The target is a DUF4258 domain-containing protein from Rhodospirillales: MRLSVPAARKIIRQAAADTARVSFTLHALRRMRQRKITRRQVMQCLQQGVITEEPAPDRHGNWACRVERLVAGDPTSVAVVIEGDGSLIVITAFAGSDNVPLR

The starting design is a 94-residue minibinder: DDDDDERKERIFDEFIAELARRLPGRFTGDNRRLLEEFLAALESILSSPDESIAEIFDKAFDILEDALRKNGFSDDAVDELMRAAFTYIARLLQ

Folding the sequences together gives this model.
Amino acid sequence: MRLSVPAARKIIRQAAADTARVSFTLHALRRMRQRKITRRQVMQCLQQGVITEEPAPDRHGNWACRVERLVAGDPTSVAVVIEGDGSLIVITAFAGSDNVPLR
Amino acid sequence: DDDDDERKERIFDEFIAELARRLPGRFTGDNRRLLEEFLAALESILSSPDESIAEIFDKAFDILEDALRKNGFSDDAVDELMRAAFTYIARLLQ
Repeated sequence: MRLSVPAARKIIRQAAADTARVSFTLHALRRMRQRKITRRQVMQCLQQGVITEEPAPDRHGNWACRVERLVAGDPTSVAVVIEGDGSLIVITAFAGSDNVPLR
Repeated sequence: DDDDDERKERIFDEFIAELARRLPGRFTGDNRRLLEEFLAALESILSSPDESIAEIFDKAFDILEDALRKNGFSDDAVDELMRAAFTYIARLLQ
């Protein structure tokens, strides 16, 4: 059975209310430093952002998805894994929006 | 299976098309080869039977970001490419 977008949104919001349930990979921490994305911005994105892509499963009951919070001045996107127990692993963070043209 | 190979090829073609839309004029020469090398490395990562989805993404993003920065991509371009790569990898895993 696949994890729906609304279900993933609910699980992530509930888990993000407790910082002990959210961990970060080494890549995520490096990326946040490089792009000047704070842990507060990541947690706000997880709590308040939207999911626009269907969550991807693995063989172990985990799900990867991306949460995006488009706030004027400081848009943030977070790639996160939902583990089987509902805990979250932040795999990376992005600045900016999908719709911004690049040089 | 032949159907699975066709699905993976379609997903790859859509990924390349998305990159061309996001990075007009940048998807030629050495930059294209860089993406082909990333895809080969990703295939190697996905061949490992014991890696979790978090480990797969962690390794893939490290490889991609390092390669992009070494080839002069701006912070904004790295963000766009990694967002597109997230979608691509996520679709492959389904």

The site has a basic helix, carrying target His27, Arg30, Arg31 and Arg35, beside strands that expose the nonpolar Ala64, Ala79, Val81, Ile91 and Phe94. The binder lays its third and fourth helices across this surface. Every structure and binding outcome here is a computer prediction, with no measurement behind it. Each mutant is compared with its parent, the best design so far.

## Mutant 1: L19R+D66R+A90L

Binder Leu19 in helix 1 and Asp66 in helix 3 make no lasting target contact, while Ala90 in helix 4 grazes target Ala56. Computed binding goes up, and this mutant becomes the parent. Leu90 rests against target Glu53 and Ala56. Binder Arg19 stays out of contact, and binder Arg66 sits near the like-charged target Arg30. The leucine's longer reach is a plausible cause, but no mutation is tested alone.

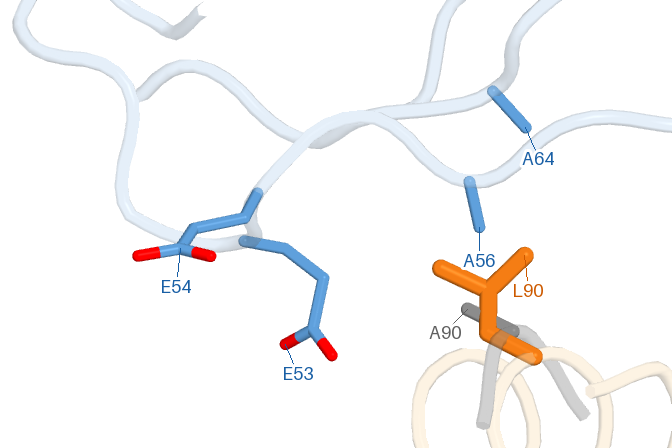
A90L near target Glu53 and Ala56, with the old side chain gray, the new one orange and target residues blue. In every panel, a dashed line is a polar contact in that particular model; some don't hold up in repeat predictions, and the text doesn't count them.

## Mutant 2: F86V

Binder Phe86 in helix 4 covers target Glu53, Ala64, Cys65, Arg66, Ala79 and Ile91. With valine there, the design ranks worse. Val86 reaches only target Ala79 and Phe94, suggesting that a short, branched side chain cannot span this patch as a flat ring does.

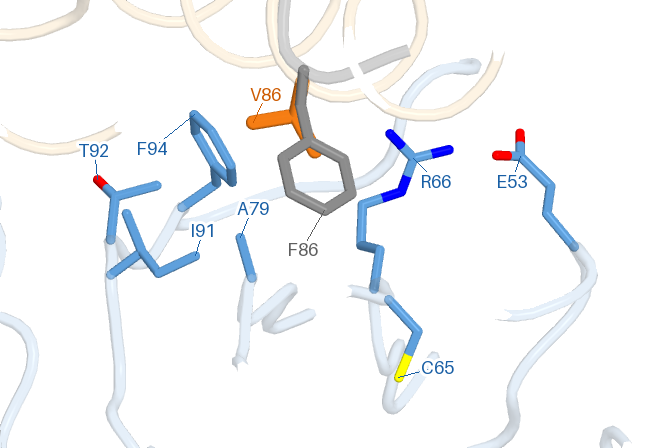
F86V among target Cys65, Arg66, Ala79 and Phe94.

## Mutant 3: F57L+F61L

In binder helix 3, Phe57 touches target Ile91, and Phe61 touches target His27, Ile91 and Thr92. The pair of leucines is predicted to improve binding and is carried forward. Both only skim the target, while binder Ile53 gains target Ala56 and binder Ala54 shifts from target Ile89 to Val81. Smaller side chains may let the helix settle differently.

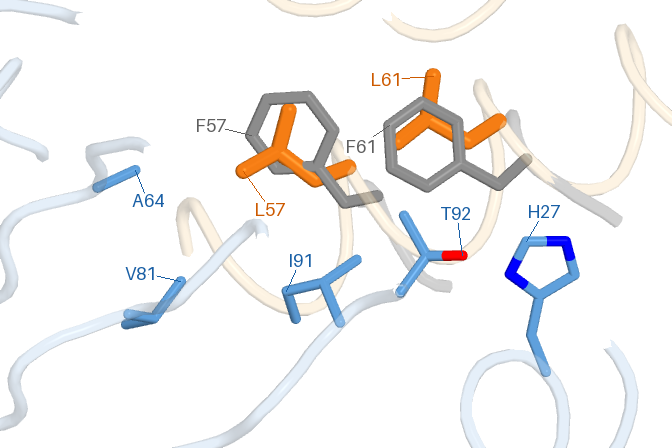
F57L+F61L opposite target His27, Val81, Ile91 and Thr92.

## Mutant 4: R22E+N71S+E80L

Binder Arg22 in helix 1 brushes target Asp98, and binder Glu80 in helix 4 lies against it. The backbone of Asn71 in helix 3 hydrogen-bonds to target Arg103. Computed binding is about unchanged, so the parent stays. Leu80 keeps its predecessor's contact, while Glu22 and Ser71 have no steady partner. The lost contacts seem to contribute little.

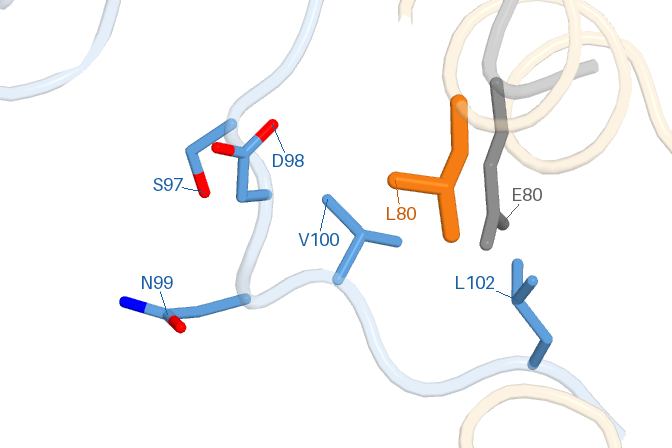
E80L beside the target loop containing Asp98 and Leu102.

## Mutant 5: A77G+E80D+F86R

Along binder helix 4, Ala77 meets target Leu102, Glu80 meets target Asp98, and Phe86 meets target Cys65, Arg66 and Ala79. The mutant ranks far worse. It cannot be placed on the target reliably, so its contacts are unknown. Arg86 might repel target Arg66, and glycine might loosen the helix, but the effects cannot be separated.

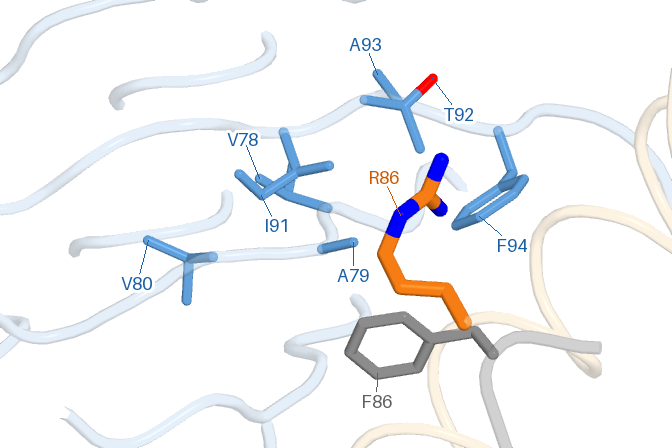
F86R laid onto the parent's pose, near target Ala79, Ile91 and Phe94.

## Mutant 6: L61F+A77F

Binder Leu61 lightly touches target His27, Ile91 and Thr92, and binder Ala77 rests on target Leu102. The ranking hardly moves, and neither mutation is kept. Phe61 restores fuller contact with the same partners, while Phe77 finds none. More contact at position 61 apparently need not raise predicted binding, although the two mutations could offset each other.

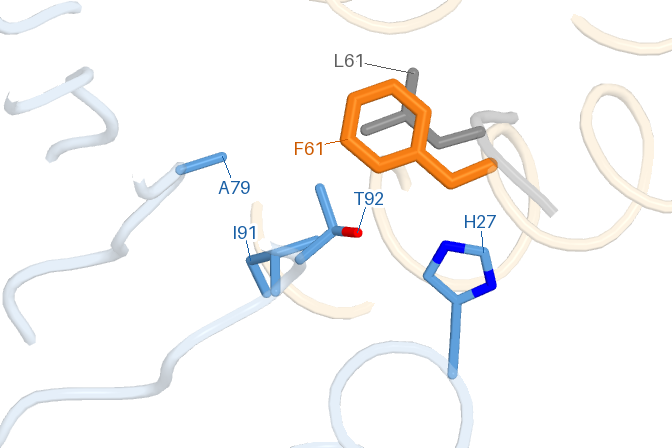
L61F facing target His27, Ile91 and Thr92.

## Mutant 7: F27L+D58Y+T87P

Binder Phe27, in a loop, touches target Leu102. Binder Asp58 in helix 3 grazes target Thr25, His27 and Ile91, and Thr87 in helix 4 hydrogen-bonds to target Glu53. Computed binding goes down sharply. Tyr58 leans on target His27, but the hydrogen bond disappears, as do several contacts with target Leu102. Proline lacks a backbone NH and may distort helix 4, though the other mutations may also contribute.

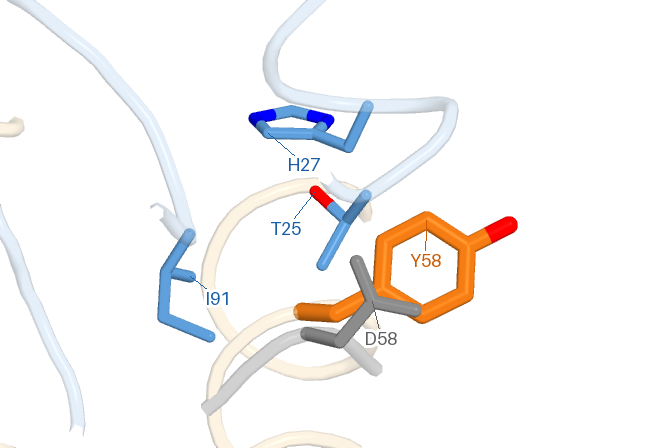
D58Y next to target Thr25, His27 and Ile91.

## Mutant 8: A54M

Binder Ala54 in helix 3 sets its methyl group against target Val81. Methionine is predicted to impair binding. It reaches target Ile89 and Ile91 instead, and binder Arg26, Ala77 and Leu81 all lose target Leu102. A long side chain here probably shifts how the whole binder sits.

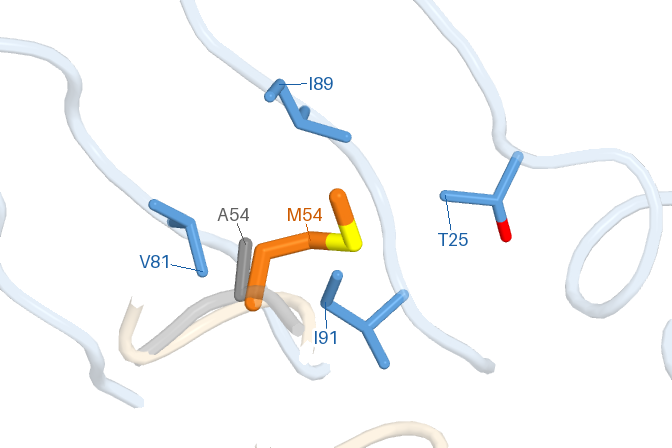
A54M with target Val81, Ile89 and Ile91.

## Mutant 9: I53R+D76E+A77T

Binder Ile53 in helix 3 nestles among target Ala56, Asp58, Asn62, Ala64 and Val81. In helix 4, Asp76 pairs with target Arg35 and Ala77 touches target Leu102. This combination ranks far worse. Arg53 forms a salt bridge to target Asp58 but gives up the nonpolar packing, and Glu76 and Thr77 merely brush the target's tail. The new ion pair seems a poor trade for these losses.

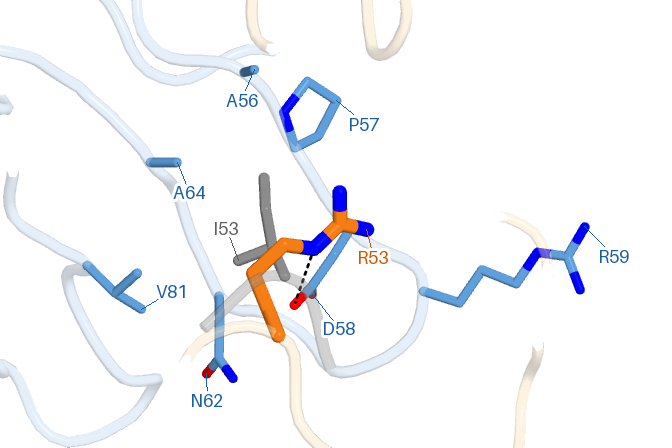
I53R among target Ala56, Asp58, Ala64 and Val81.

## Mutant 10: D79R

Binder Asp79 in helix 4 forms salt bridges with target Arg31 and Arg35, touches target Phe94 and hydrogen-bonds to the backbone of target Ala95. Reversing its charge sends computed binding far down. No dependable model of the complex emerges. The likely cause is repulsion, since a positive side chain replaces the carboxylate that joins two arginines.

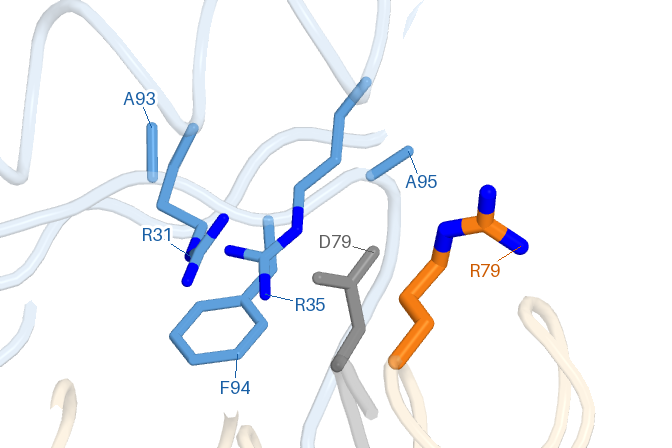
D79R near target Arg31, Arg35, Phe94 and Ala95.

## Mutant 11: D76L+D79Q

Both binder aspartates pair with target Arg35, and Asp79 also pairs with target Arg31. Neutralizing them is predicted to impair binding. Leu76 retains a contact with target Val100, and Gln79 still bonds to the backbone of target Ala95, but neither can form a salt bridge. Together with D79R, this suggests that negative charge matters here.

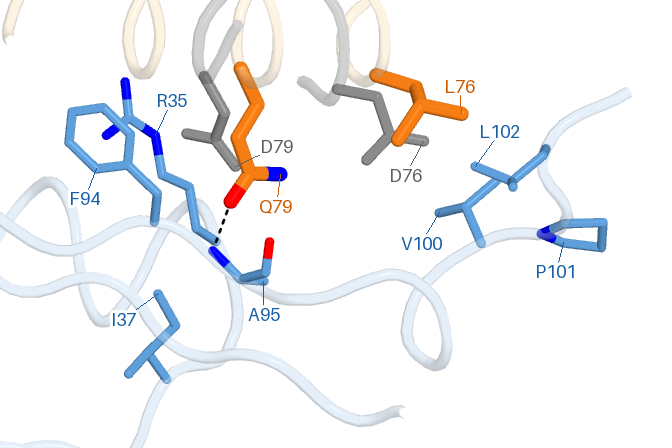
D76L+D79Q beside target Arg35, Ala95 and Val100.

## Mutant 12: A54F+R69H

In binder helix 3, Ala54 touches target Val81 and Arg69 just reaches target Gln34. A large drop in computed binding follows. Phe54 contacts target Thr25, Ile89 and Ile91, while His69 grazes target Arg31 and Gln34. Excess bulk at position 54 would agree with A54M, but a contribution from His69 cannot be excluded.

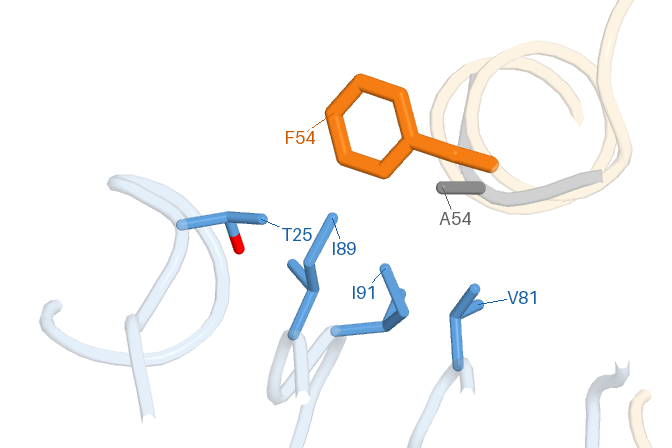
A54F facing target Thr25, Val81, Ile89 and Ile91.

## Mutant 13: R69E

Binder Arg69 has only a glancing contact with target Gln34. Glutamate ranks about level with the parent and is not kept. Glu69 gains a salt bridge to target Arg31 and a hydrogen bond to target Gln34, while contacts with target Val100 and Leu102 are lost elsewhere. Those losses, or competition from water, may cancel the gain.

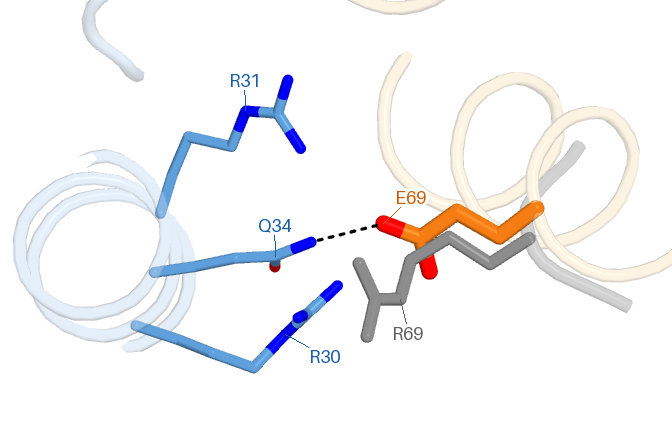
R69E alongside target Arg30, Arg31 and Gln34.

## Mutant 14: A54V+R83E

Binder Ala54 rests on target Val81. Binder Arg83 in helix 4 pairs with target Asp98 and bonds to the backbone of target Ala95 and Ser97, but lies near target Arg66. Predicted binding holds steady, and the parent remains. Val54 adds target Ile91. Glu83 pairs with target Arg66 and bonds to target Ser77, yet approaches target Glu68. Either charge seems to meet both attraction and repulsion here.

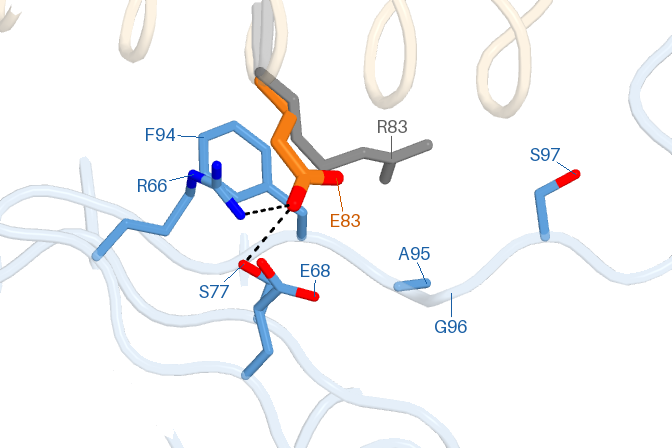
R83E among target Arg66, Glu68, Ser77 and Phe94.

## Mutant 15: A77I

Binder Ala77 lies against target Leu102. With isoleucine, computed binding goes up, making this the new parent. Ile77 itself only brushes that leucine, so its own contacts do not explain the result. Binder Asp62 gains a hydrogen bond to target His27 and binder Glu65 settles against the same histidine, so the effect may be indirect.

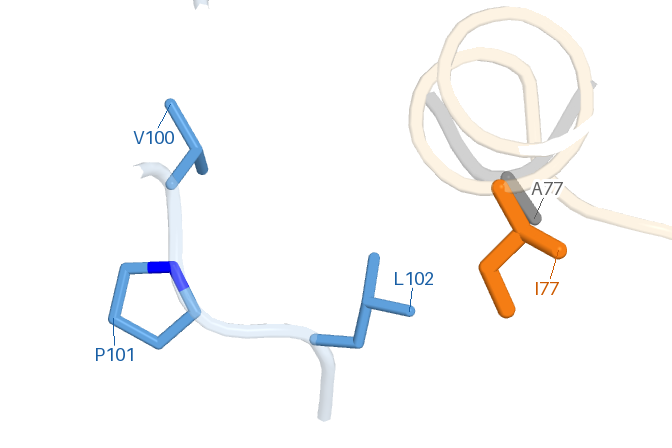
A77I near target Val100, Pro101 and Leu102.

## Mutant 16: D76A+V78I+M82R

In binder helix 4, Asp76 pairs with target Arg35, Val78 touches target Arg31, and Met82 touches target Phe94. The mutations are predicted to impair binding severely. Ala76 loses the salt bridge and Ile78 has no steady contact. Arg82 hydrogen-bonds to target His27 and Thr92 but presses against target Arg31. Removing an acid and adding a base beside this positive helix probably outweighs the new bonds.

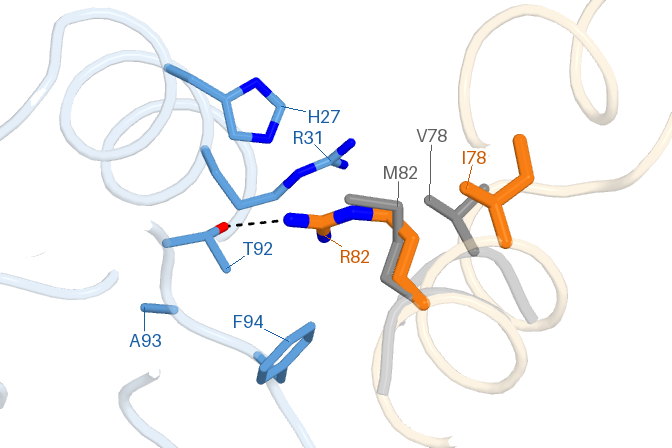
V78I+M82R opposite target His27, Arg31, Thr92 and Phe94.

## Mutant 17: F86H

Binder Phe86 lies across target Glu53, Cys65, Arg66 and Ala79. Histidine ranks about the same, and phenylalanine is retained. His86 still contacts target Arg66 and Ala79 and adds a hydrogen bond to that arginine. Given the valine and arginine mutants, a flat ring appears to be the useful feature.

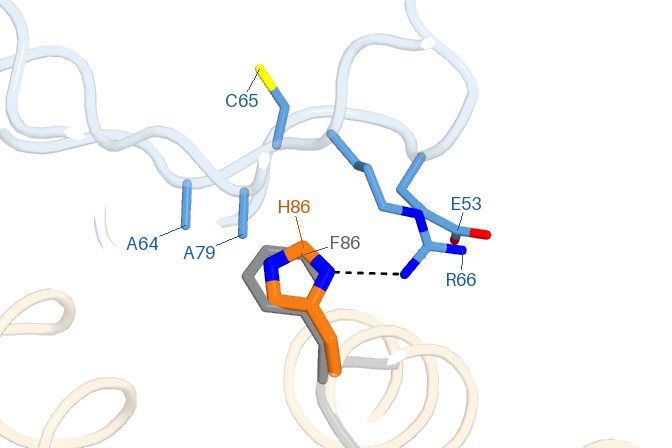
F86H with target Glu53, Cys65, Arg66 and Ala79.

## The final design

The best design is mutant 15, which carries L19R+F57L+F61L+D66R+A77I+A90L: DDDDDERKERIFDEFIAERARRLPGRFTGDNRRLLEEFLAALESILSSPDESIAEILDKALDILERALRKNGFSDDIVDELMRAAFTYILRLLQ

It ranks far better than the starting design, and its interface is predicted with confidence.

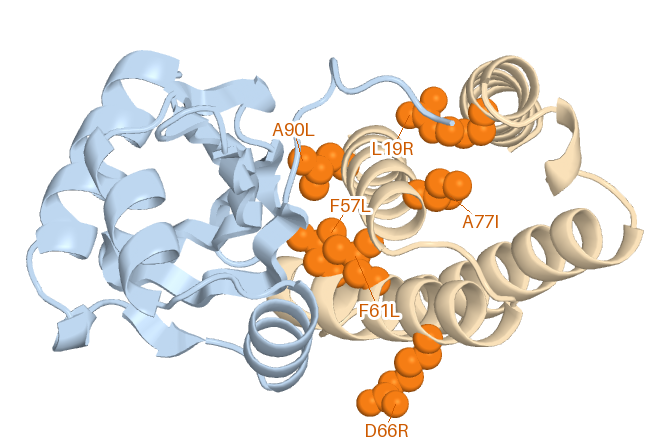
The final complex, with the target pale blue, the binder pale orange and side chains that differ from the start as orange spheres.

## What this target wants

The predictions favor an acidic binder face opposite the target's basic helix. The clearest case is binder Asp79, which joins target Arg31 and Arg35. Binder Asp62, Glu65, Asp75 and Asp76 extend the network of salt bridges, although another acid at position 69 brings no predicted gain.

Over the target's strands, they favor nonpolar binder side chains of the right size: Ile53, a small residue at 54, Met82, a ring at 86 and Leu90. The support for Ile53, Met82 and Leu90 comes only from combined mutations. Leucines at 57 and 61 together rank above phenylalanines, isoleucine ranks above alanine at 77, and position 83 appears to accept either charge.

The predictions argue against reversing the charge of binder Asp79, placing bulk at 54 or shrinking the ring at 86 to valine. With less certainty about the individual causes, they also disfavor neutralizing 76 and 79 together, arginine at 53, 82 or 86, and proline within helix 4.